Side-chain replacements in a nanobody against a DUF1311 protein

The starting design is a nanobody that lays its three binding loops across a mostly helical surface of its target, a DUF1311 domain-containing protein from Gammaproteobacteria. Every verdict on binding here comes from a predicted score for the interface, and the structures too are computed rather than measured.

Target, possibly one domain of the full protein: MQEQYQQRQADAARAEAERVGNSGPLYDHYEGCLNQSWERALEGGADALGAYQIGVQHCHYELELLCDYYGVSSCYQDAEASNRVLFRLLRENYAGKLVF

Starting nanobody: EVQLVESGGGLVQPGRSLTLSCAASGFMFHSAIMGWYRQAPGKQRELVAAIRRGTTNYADSVKGRFTISRDNAKNSIYLQMNSLRPEDTALYYCALLVSLVILGKLLSETYWGQGTQVTVSS

This is the structural model for those sequences.
């Protein structure tokens, strides 16, 4: 199942974070999950908002791993704020479908 | 939304040190590039130092004297400026480059702070 497979890859990112002693691999994995999910949604015909929402929901486990490791109480809020900036980039470049 | 607030500028004598700080708020961009730029009167804005995670890059004119660092818990970057020279006099800006590659297209936007003045003079 795709979610189970993604969870195993996220667990590998946690192990790498522990080996290198920082949250970087977990952050990379979370951002990669978002990017990949957004690309698939856009290719499937979603608009920018739909793609954004799909990715945020799909990558929730990766965010949980990041925030558990990071340990800062504002982690979810900070991630949400960062995601809204990325959404702005998506919206500005995929705001509407091309009209023929 | 994205705010970048620089501090730590001032008037110092040549050979002295300063530490600049930039507090970023309302976001966490662990993989984003952050950095310091400077603009002297009559000159174009130039890169001083940049950091992405632990990877750093410096302008040749500041290598060995300036050190950029990042504190992800405080969402802040710092510029330690040692052995300051008169030619380091400039308005120093904190910058955040946000980028995303999606479907082969690079999307990016740069955010700038208001700047903090560094003046090196006897």
């Amino acid at each position: 199942m795709q979610e189970q497979y993604q969870q195993r890859q996220a667990d590998a990112a946690r192990a790498e974070a522990e080996r290198v002693g920082n949250s970087g691999p977990l952050y990379d994995h979370y951002e990669g999950c978002l990017n990949q999910s957004w690309e698939r949604a856009l290719e499937g015909g979603a608009d920018a908002l739909g793609a954004y929402q799909i990715g945020v929901q799909h990558c929730h486990y990766e965010l949980e791993l990041l925030c558990d490791y990071y340990g800062v109480s504002s982690c979810y809020q900070d991630a949400e704020a960062s995601n809204r900036v990325l959404f702005r980039l998506l919206r500005e470049n995929y705001a509407g479908k091309l009209v023929f | 939304e994205v705010q970048l607030v620089e501090s730590g500028g001032g008037l110092v004598q040549p050979g002295r040190s300063l530490t600049l700080s930039c507090a970023a708020s309302g976001f966490m961009f662990h993989s984003a590039i952050m950095g310091w730029y400077r603009q002297a009167p009559g000159k174009q804005r130039e890169l001083v130092a940049a950091i992405r995670r632990g990877t750093t890059n410096y302008a040749d004119s500041v290598k060995g004297r300036f050190t950029i660092s990042r504190d992800n818990a405080k969402n802040s970057i710092y510029l330690q400026m040692n052995s300051l020279r008169p030619e380091d006099t400039a308005l120093y800006y904190c910058a955040l480059l946000v980028s995303l590659v999606i479907l082969g297209k690079l999307l990016s936007e740069t955010y700038w702070g208001q700047g903090t003045q560094v003046t090196v003079s006897s």

Numbering runs sequentially along each chain, without an antibody scheme. In CDR1, Met28 lies among target Tyr27, Leu66, Asp78 and Ala79, while Arg53 in CDR2 forms a salt bridge with target Asp28. CDR3 sets Leu100, Ile102 and Leu103 against a patch that includes target Trp38, Leu42, Leu90 and Tyr94. Each trial alters the working design, meaning the best one so far.

Trial 1. What follows from Phe29Asn and His30Thr in CDR1, with Val101Tyr in CDR3?

Prediction: Computed binding is about level, and the working design stays. Asn29 trades the phenylalanine's contacts with target Ser82 and Val85 for target Tyr27, which Thr30 also touches. Binder position 101 still hydrogen-bonds to target Asn35 through its backbone, an interaction that needs no particular side chain.

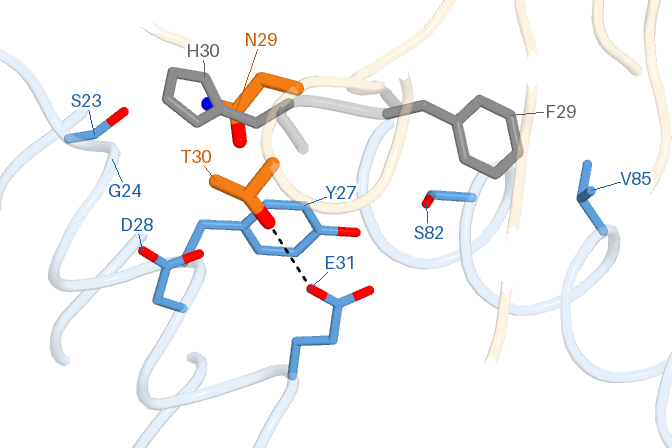
His30Thr and Phe29Asn near target Tyr27, Ser82 and Val85, with old side chains gray, new ones orange and target residues blue. Each close-up shows one of several predicted models, with close polar atoms joined by dashes; the text counts only contacts that most of the models share.

Trial 2. How do Val101Thr and Leu103Tyr fare in CDR3?

Prediction: The pair badly underperforms in silico and is dropped. Leu103 normally rests against target Glu39, Leu42, Glu43 and Tyr94. A rigid aromatic ring may fit poorly there, but the variant cannot be placed reliably, and neither replacement can be singled out.

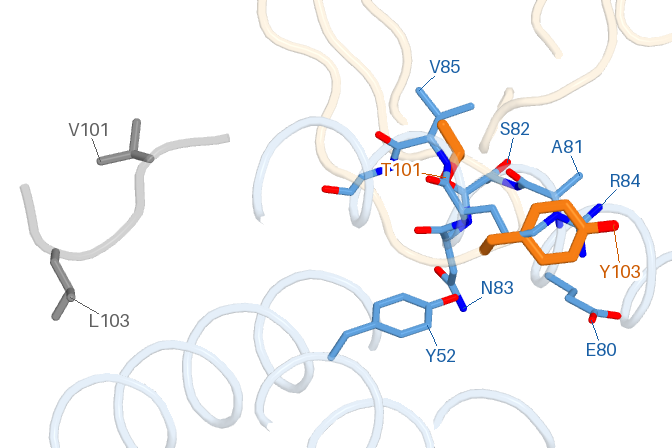
Leu103Tyr and Val101Thr overlaid on the earlier pose, with target Tyr52, Ser82 and Val85.

Trial 3. What about Met28His in CDR1 with Leu107Gly in CDR3?

Prediction: This is a large predicted loss, so neither is kept. The model finds no trustworthy arrangement. Histidine is more polar than the methionine beside target Tyr27 and Leu66, and glycine removes the side chain covering target Leu89 and Asn93, so either could contribute.

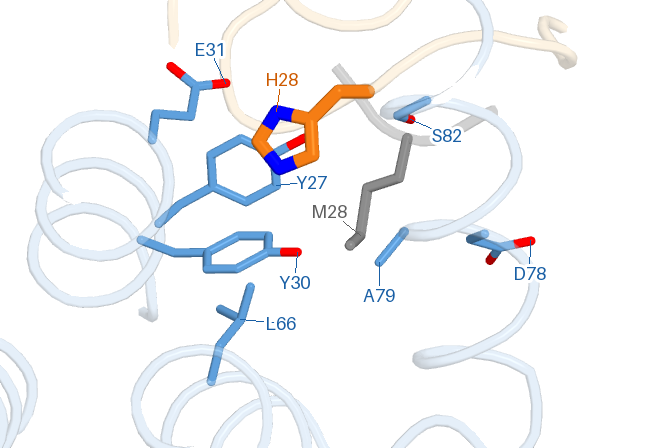
Met28His overlaid on the earlier pose, among target Tyr27, Leu66 and Asp78.

Trial 4. What does Ile102Lys do alone in CDR3?

Prediction: Computed binding falls steeply, and isoleucine stays. It nestles among target Asn35, Trp38, Glu39, Leu90 and Tyr94. The lysine variant's placement is uncertain, but burying a charge among those rings and aliphatic groups probably costs more than the nearby glutamate can repay.

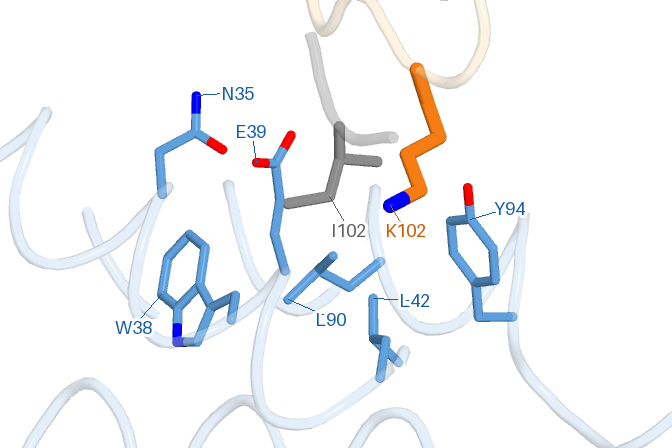
Ile102Lys overlaid on the earlier pose, beside target Trp38, Leu90 and Tyr94.

Trial 5. How does Tyr111Ile, at the end of CDR3, compare?

Prediction: It outperforms in silico and enters the working design. Both side chains touch target Val85, though a compact aliphatic group may suit that valine better. Elsewhere, binder His30 meets target Tyr70, binder Arg52 gains a salt bridge to target Asp28, and binder Arg53 reaches target Gly24, suggesting that the nanobody settles differently.

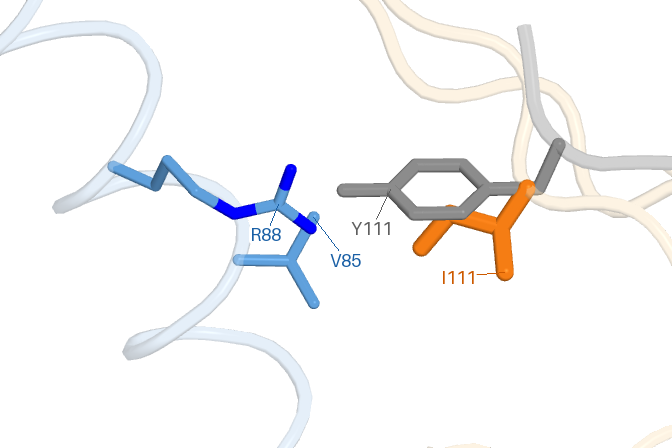
Tyr111Ile beside target Val85 and Arg88.

Trial 6. What comes of Met28Leu in CDR1 and Glu109Thr in CDR3?

Prediction: The pair is predicted to stabilize the complex, and both carry forward. Leu28 exchanges target Leu66 and Cys75 for Tyr70, which also gains a hydrogen bond from the backbone of binder Phe29. Thr109 gives up a salt bridge to target Arg88, but touches target Leu89 and removes a negative charge near target Glu92. Better packing, less repulsion or both could be responsible.

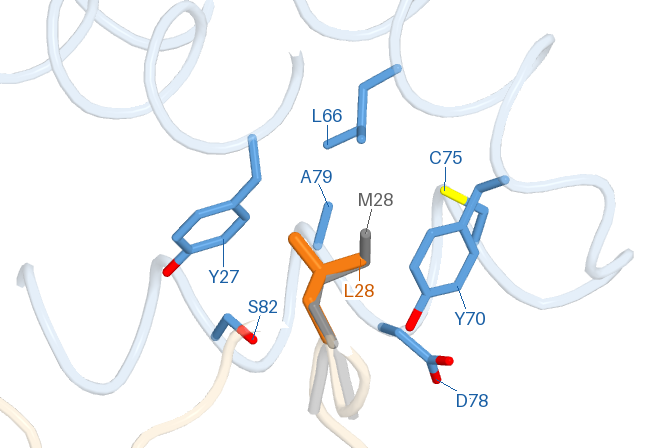
Met28Leu among target Tyr27, Leu66, Tyr70 and Asp78.

Trial 7. What happens with the CDR3 neighbours Leu107Gln and Ser108Thr?

Prediction: The variant is far inferior by the score and is set aside. Gln107 keeps target Asn93 but loses Leu89, which binder position 108 only grazes in either form. Binder Val101 also loses its bond to target Asn35. Putting a polar amide at a hydrophobic contact is a plausible cause.

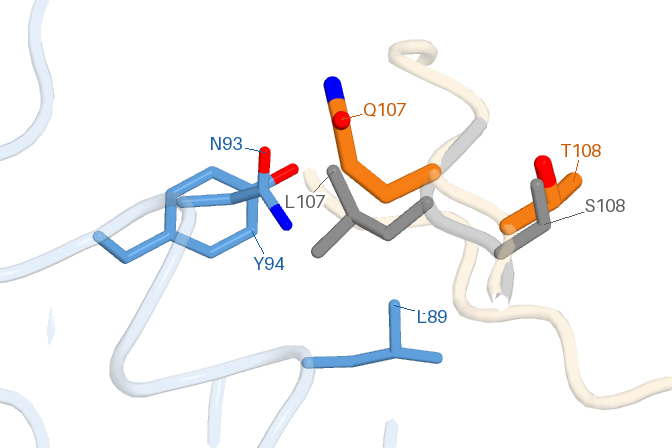
Leu107Gln and Ser108Thr near target Leu89, Asn93 and Tyr94.

Trial 8. How does Gly26Lys in CDR1 fare with Lys105Gly and Thr109His in CDR3?

Prediction: Computed binding drops sharply, so the working design stands. Gly26 skims target Asp78, Ala81 and Ser82, where lysine may lack room. The other replacements remove the side chains that hydrogen-bond to target Asn93 and touch target Leu89. Without a dependable structure, the cause stays open.

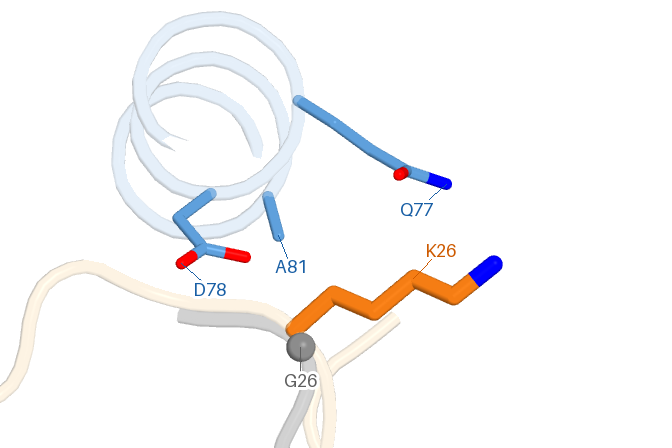
Gly26Lys near target Gln77, Asp78 and Ala81.

Trial 9. What is the effect of Ser99Asp in CDR3?

Prediction: It roughly ties by the score and is not adopted. Either residue only brushes target Leu86, which may be why a charge is tolerated. Binder Leu100 and Leu107 pick up contacts with target Leu89 and Tyr94 respectively, while binder Val101 loses its bond to target Asn35.

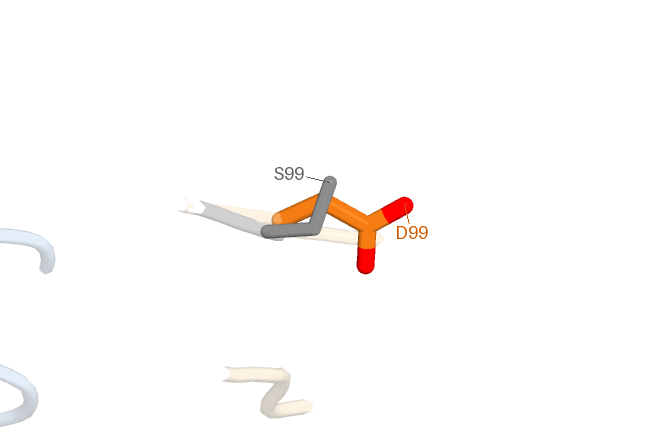
Ser99Asp, with no target residue close enough to draw.

Trial 10. What do Ser31Leu in CDR1 and Leu100Tyr and Ile111Val in CDR3 produce?

Prediction: They bring a predicted loss and are discarded. Leu31 adds contact with target Tyr70, and Tyr100 hydrogen-bonds to target Asn35 but leaves target Leu90. The shorter Val111 no longer reaches target Val85, and binder Arg52 loses its salt bridge. The new contacts apparently fail to make up for the old.

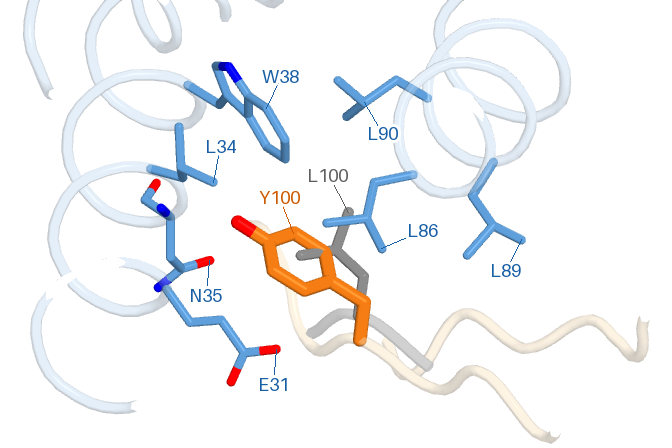
Leu100Tyr among target Glu31, Asn35, Trp38 and Leu90.

Trial 11. How does the complex respond to Val98Trp in CDR3?

Prediction: The replacement is predicted to destabilize it severely, so valine remains. Val98 sits against target Val85, and the tryptophan variant has no convincing placement. Its much larger indole ring probably cannot fit the same space.

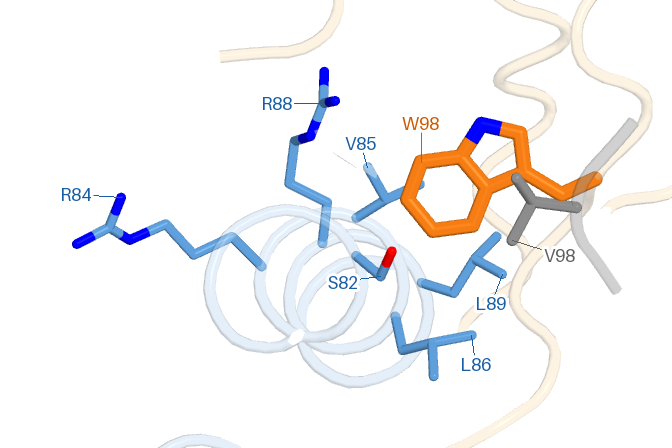
Val98Trp overlaid on the earlier pose, near target Val85, Leu86 and Leu89.

Trial 12. What about Phe29Tyr and Ser31Met in CDR1, plus Ile102Tyr in CDR3?

Prediction: The set underperforms greatly in silico and is left behind. Its contacts cannot be read with confidence. All three side chains grow, and crowding where Ile102 meets target Trp38 and Leu90 is a reasonable suspicion given that position's sensitivity to lysine, though the CDR1 changes may also matter.

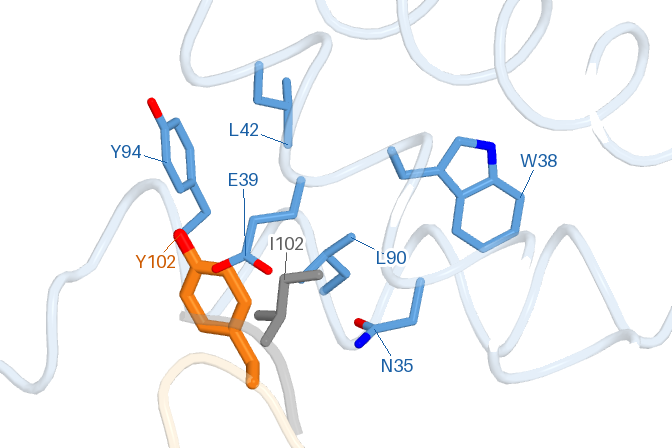
Ile102Tyr beside target Trp38, Leu90 and Tyr94.

Trial 13. Where do Leu28Tyr and Ser31Ala in CDR1, with Arg53Ser in CDR2, lead?

Prediction: Computed binding goes down, and none is retained. Tyr28 gains a hydrogen bond to target Ser23 but leaves target Asp78 and Ala79, while Ala31 still touches target Tyr27. Ser53 makes no lasting contact, and both salt bridges to target Asp28 disappear, which may account for part of the decline.

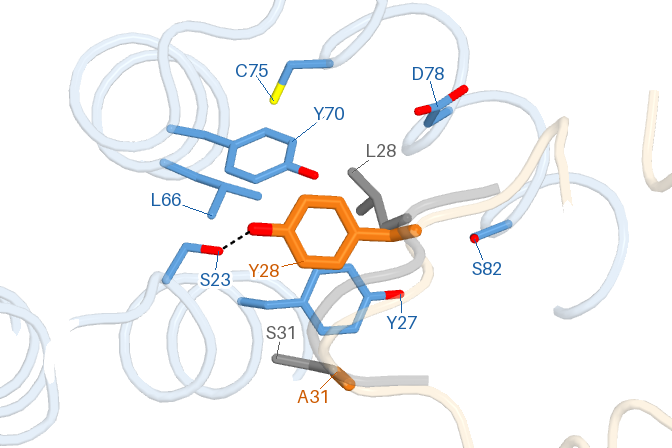
Leu28Tyr and Ser31Ala near target Ser23, Tyr27 and Tyr70.

Trial 14. What results from Ile33Glu, Gly54Asp and Ser99Asp, one in each loop?

Prediction: Together they give a predicted gain and join the working design. The contacts do not explain it: binder positions 33 and 54 have no steady partner on the target before or after, and position 99 still just grazes target Leu86. Ser99Asp alone is neutral, so the gain seems to need at least one of the others.

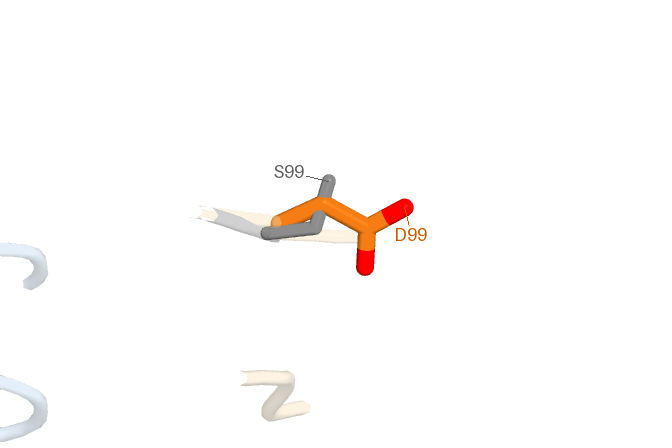
Ser99Asp, with no target residue within drawing distance.

Trial 15. How does Ile111Phe compare in CDR3?

Prediction: Phenylalanine is inferior by the score, so isoleucine stays. Both touch target Val85, leaving no lost contact to blame. Since tyrosine also trails isoleucine here, the site appears to prefer a branched aliphatic shape to a flat ring.

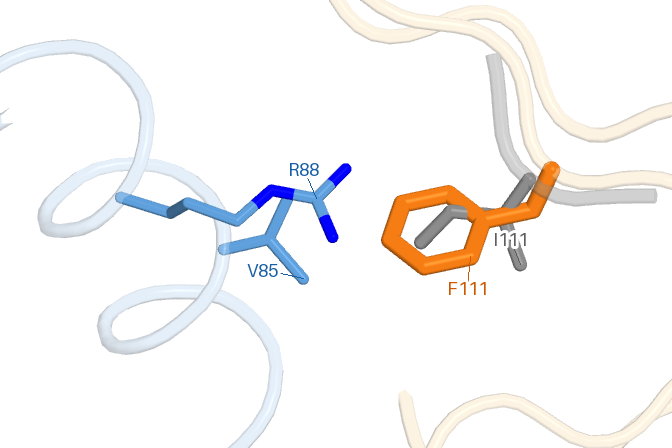
Ile111Phe beside target Val85 and Arg88.

Trial 16. What happens with Gly26Phe in CDR1 and Val101Ile in CDR3?

Prediction: A large predicted loss leaves the working design unchanged. Ile101 preserves the backbone bond to target Asn35, but Phe26 finds no steady partner. Binder Phe27 now meets target Leu66 and Asp78, while binder Leu28 loses target Tyr70, Asp78 and its bond to Ser82. Glycine may permit a loop shape that larger residues disturb.

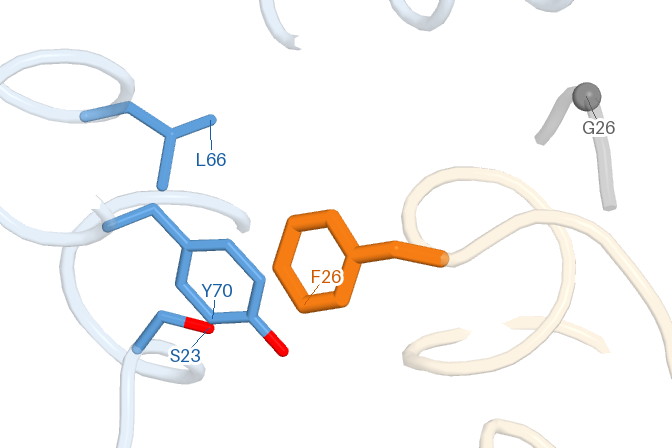
Gly26Phe with the old binder overlaid on the new pose, showing target Ser23, Leu66 and Tyr70.

Trial 17. What does Arg53Gly do alone in CDR2?

Prediction: It underperforms in silico, and arginine is kept. Arg53 lies against target Gly24, hydrogen-bonds to its backbone and pairs with target Asp28. Glycine does none of this, and binder Ile111 also slips off target Val85. As with serine at position 53, the missing reach and positive charge probably matter.

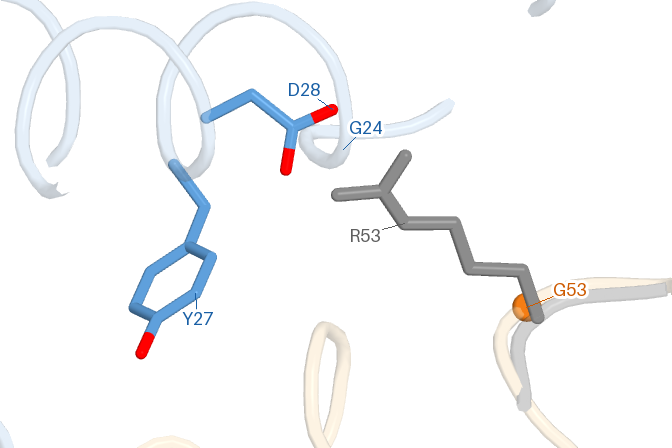
Arg53Gly near target Gly24, Tyr27 and Asp28.

Trial 18. How do Leu100Tyr and Leu107Val fare together in CDR3?

Prediction: They are predicted to destabilize the complex greatly and are dropped. Tyr100 again gains hydrogen bonds to target Asn35 and loses target Leu90, while binder Ile102 loses contact with that asparagine. Val107 still touches target Leu89 and Asn93. Tyrosine may disturb the loop, but it is never tested alone.

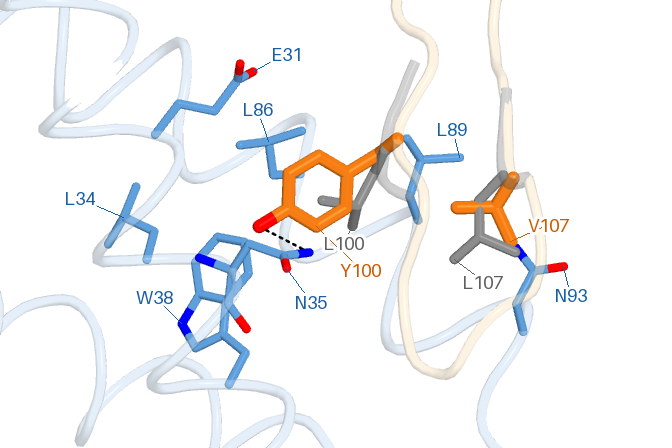
Leu100Tyr and Leu107Val with target Asn35, Trp38, Leu89 and Asn93.

Trial 19. What comes of Leu28Phe in CDR1 with Leu107Pro in CDR3?

Prediction: Computed binding falls a long way, and neither is adopted. Phe28 loses target Tyr70 and the backbone bond to target Ser82, while Pro107 shifts from target Leu89 to Tyr94. Binder Val101 and Ile102 lose target Asn35 and Leu90 respectively, perhaps because proline constrains the loop.

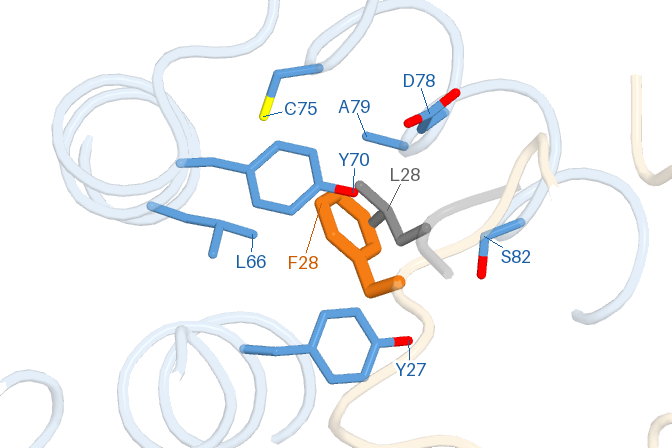
Leu28Phe among target Tyr27, Leu66, Tyr70 and Ser82.

The best design overall comes from trial 14 and is far superior to the start by the score, with a confidently predicted interface. It carries Met28Leu, Ile33Glu, Gly54Asp, Ser99Asp, Glu109Thr and Tyr111Ile.

Final nanobody: EVQLVESGGGLVQPGRSLTLSCAASGFLFHSAEMGWYRQAPGKQRELVAAIRRDTTNYADSVKGRFTISRDNAKNSIYLQMNSLRPEDTALYYCALLVDLVILGKLLSTTIWGQGTQVTVSS

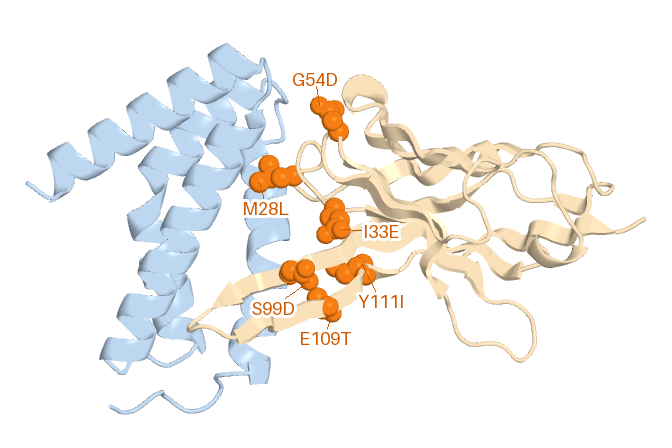
The whole final complex, with the target pale blue, the binder pale orange and side chains that differ from the start as orange spheres.

Against this target, the predictions favor moderately sized aliphatic side chains along CDR3. Binder Leu100, Ile102 and Leu103 cover the patch around target Trp38, Leu90 and Tyr94, binder Leu107 covers target Leu89, and binder Val98 and Ile111 meet target Val85. They also favor arginine at binder position 53, facing target Asp28. Leucine at binder position 28, beside target Tyr27 and Tyr70, is favored jointly with an uncharged threonine at 109. Added acidic residues are accommodated at binder positions 33, 54 and 99, which make little or no contact.

The clearest things to avoid in the binder, each tested alone, are lysine at 102, tryptophan at 98, an aromatic ring at 111 and glycine at 53. Combined replacements argue more tentatively against enlarging Gly26, replacing Leu107 or putting rings at 28, 100, 102 and 103, even where a ring brings new hydrogen bonds.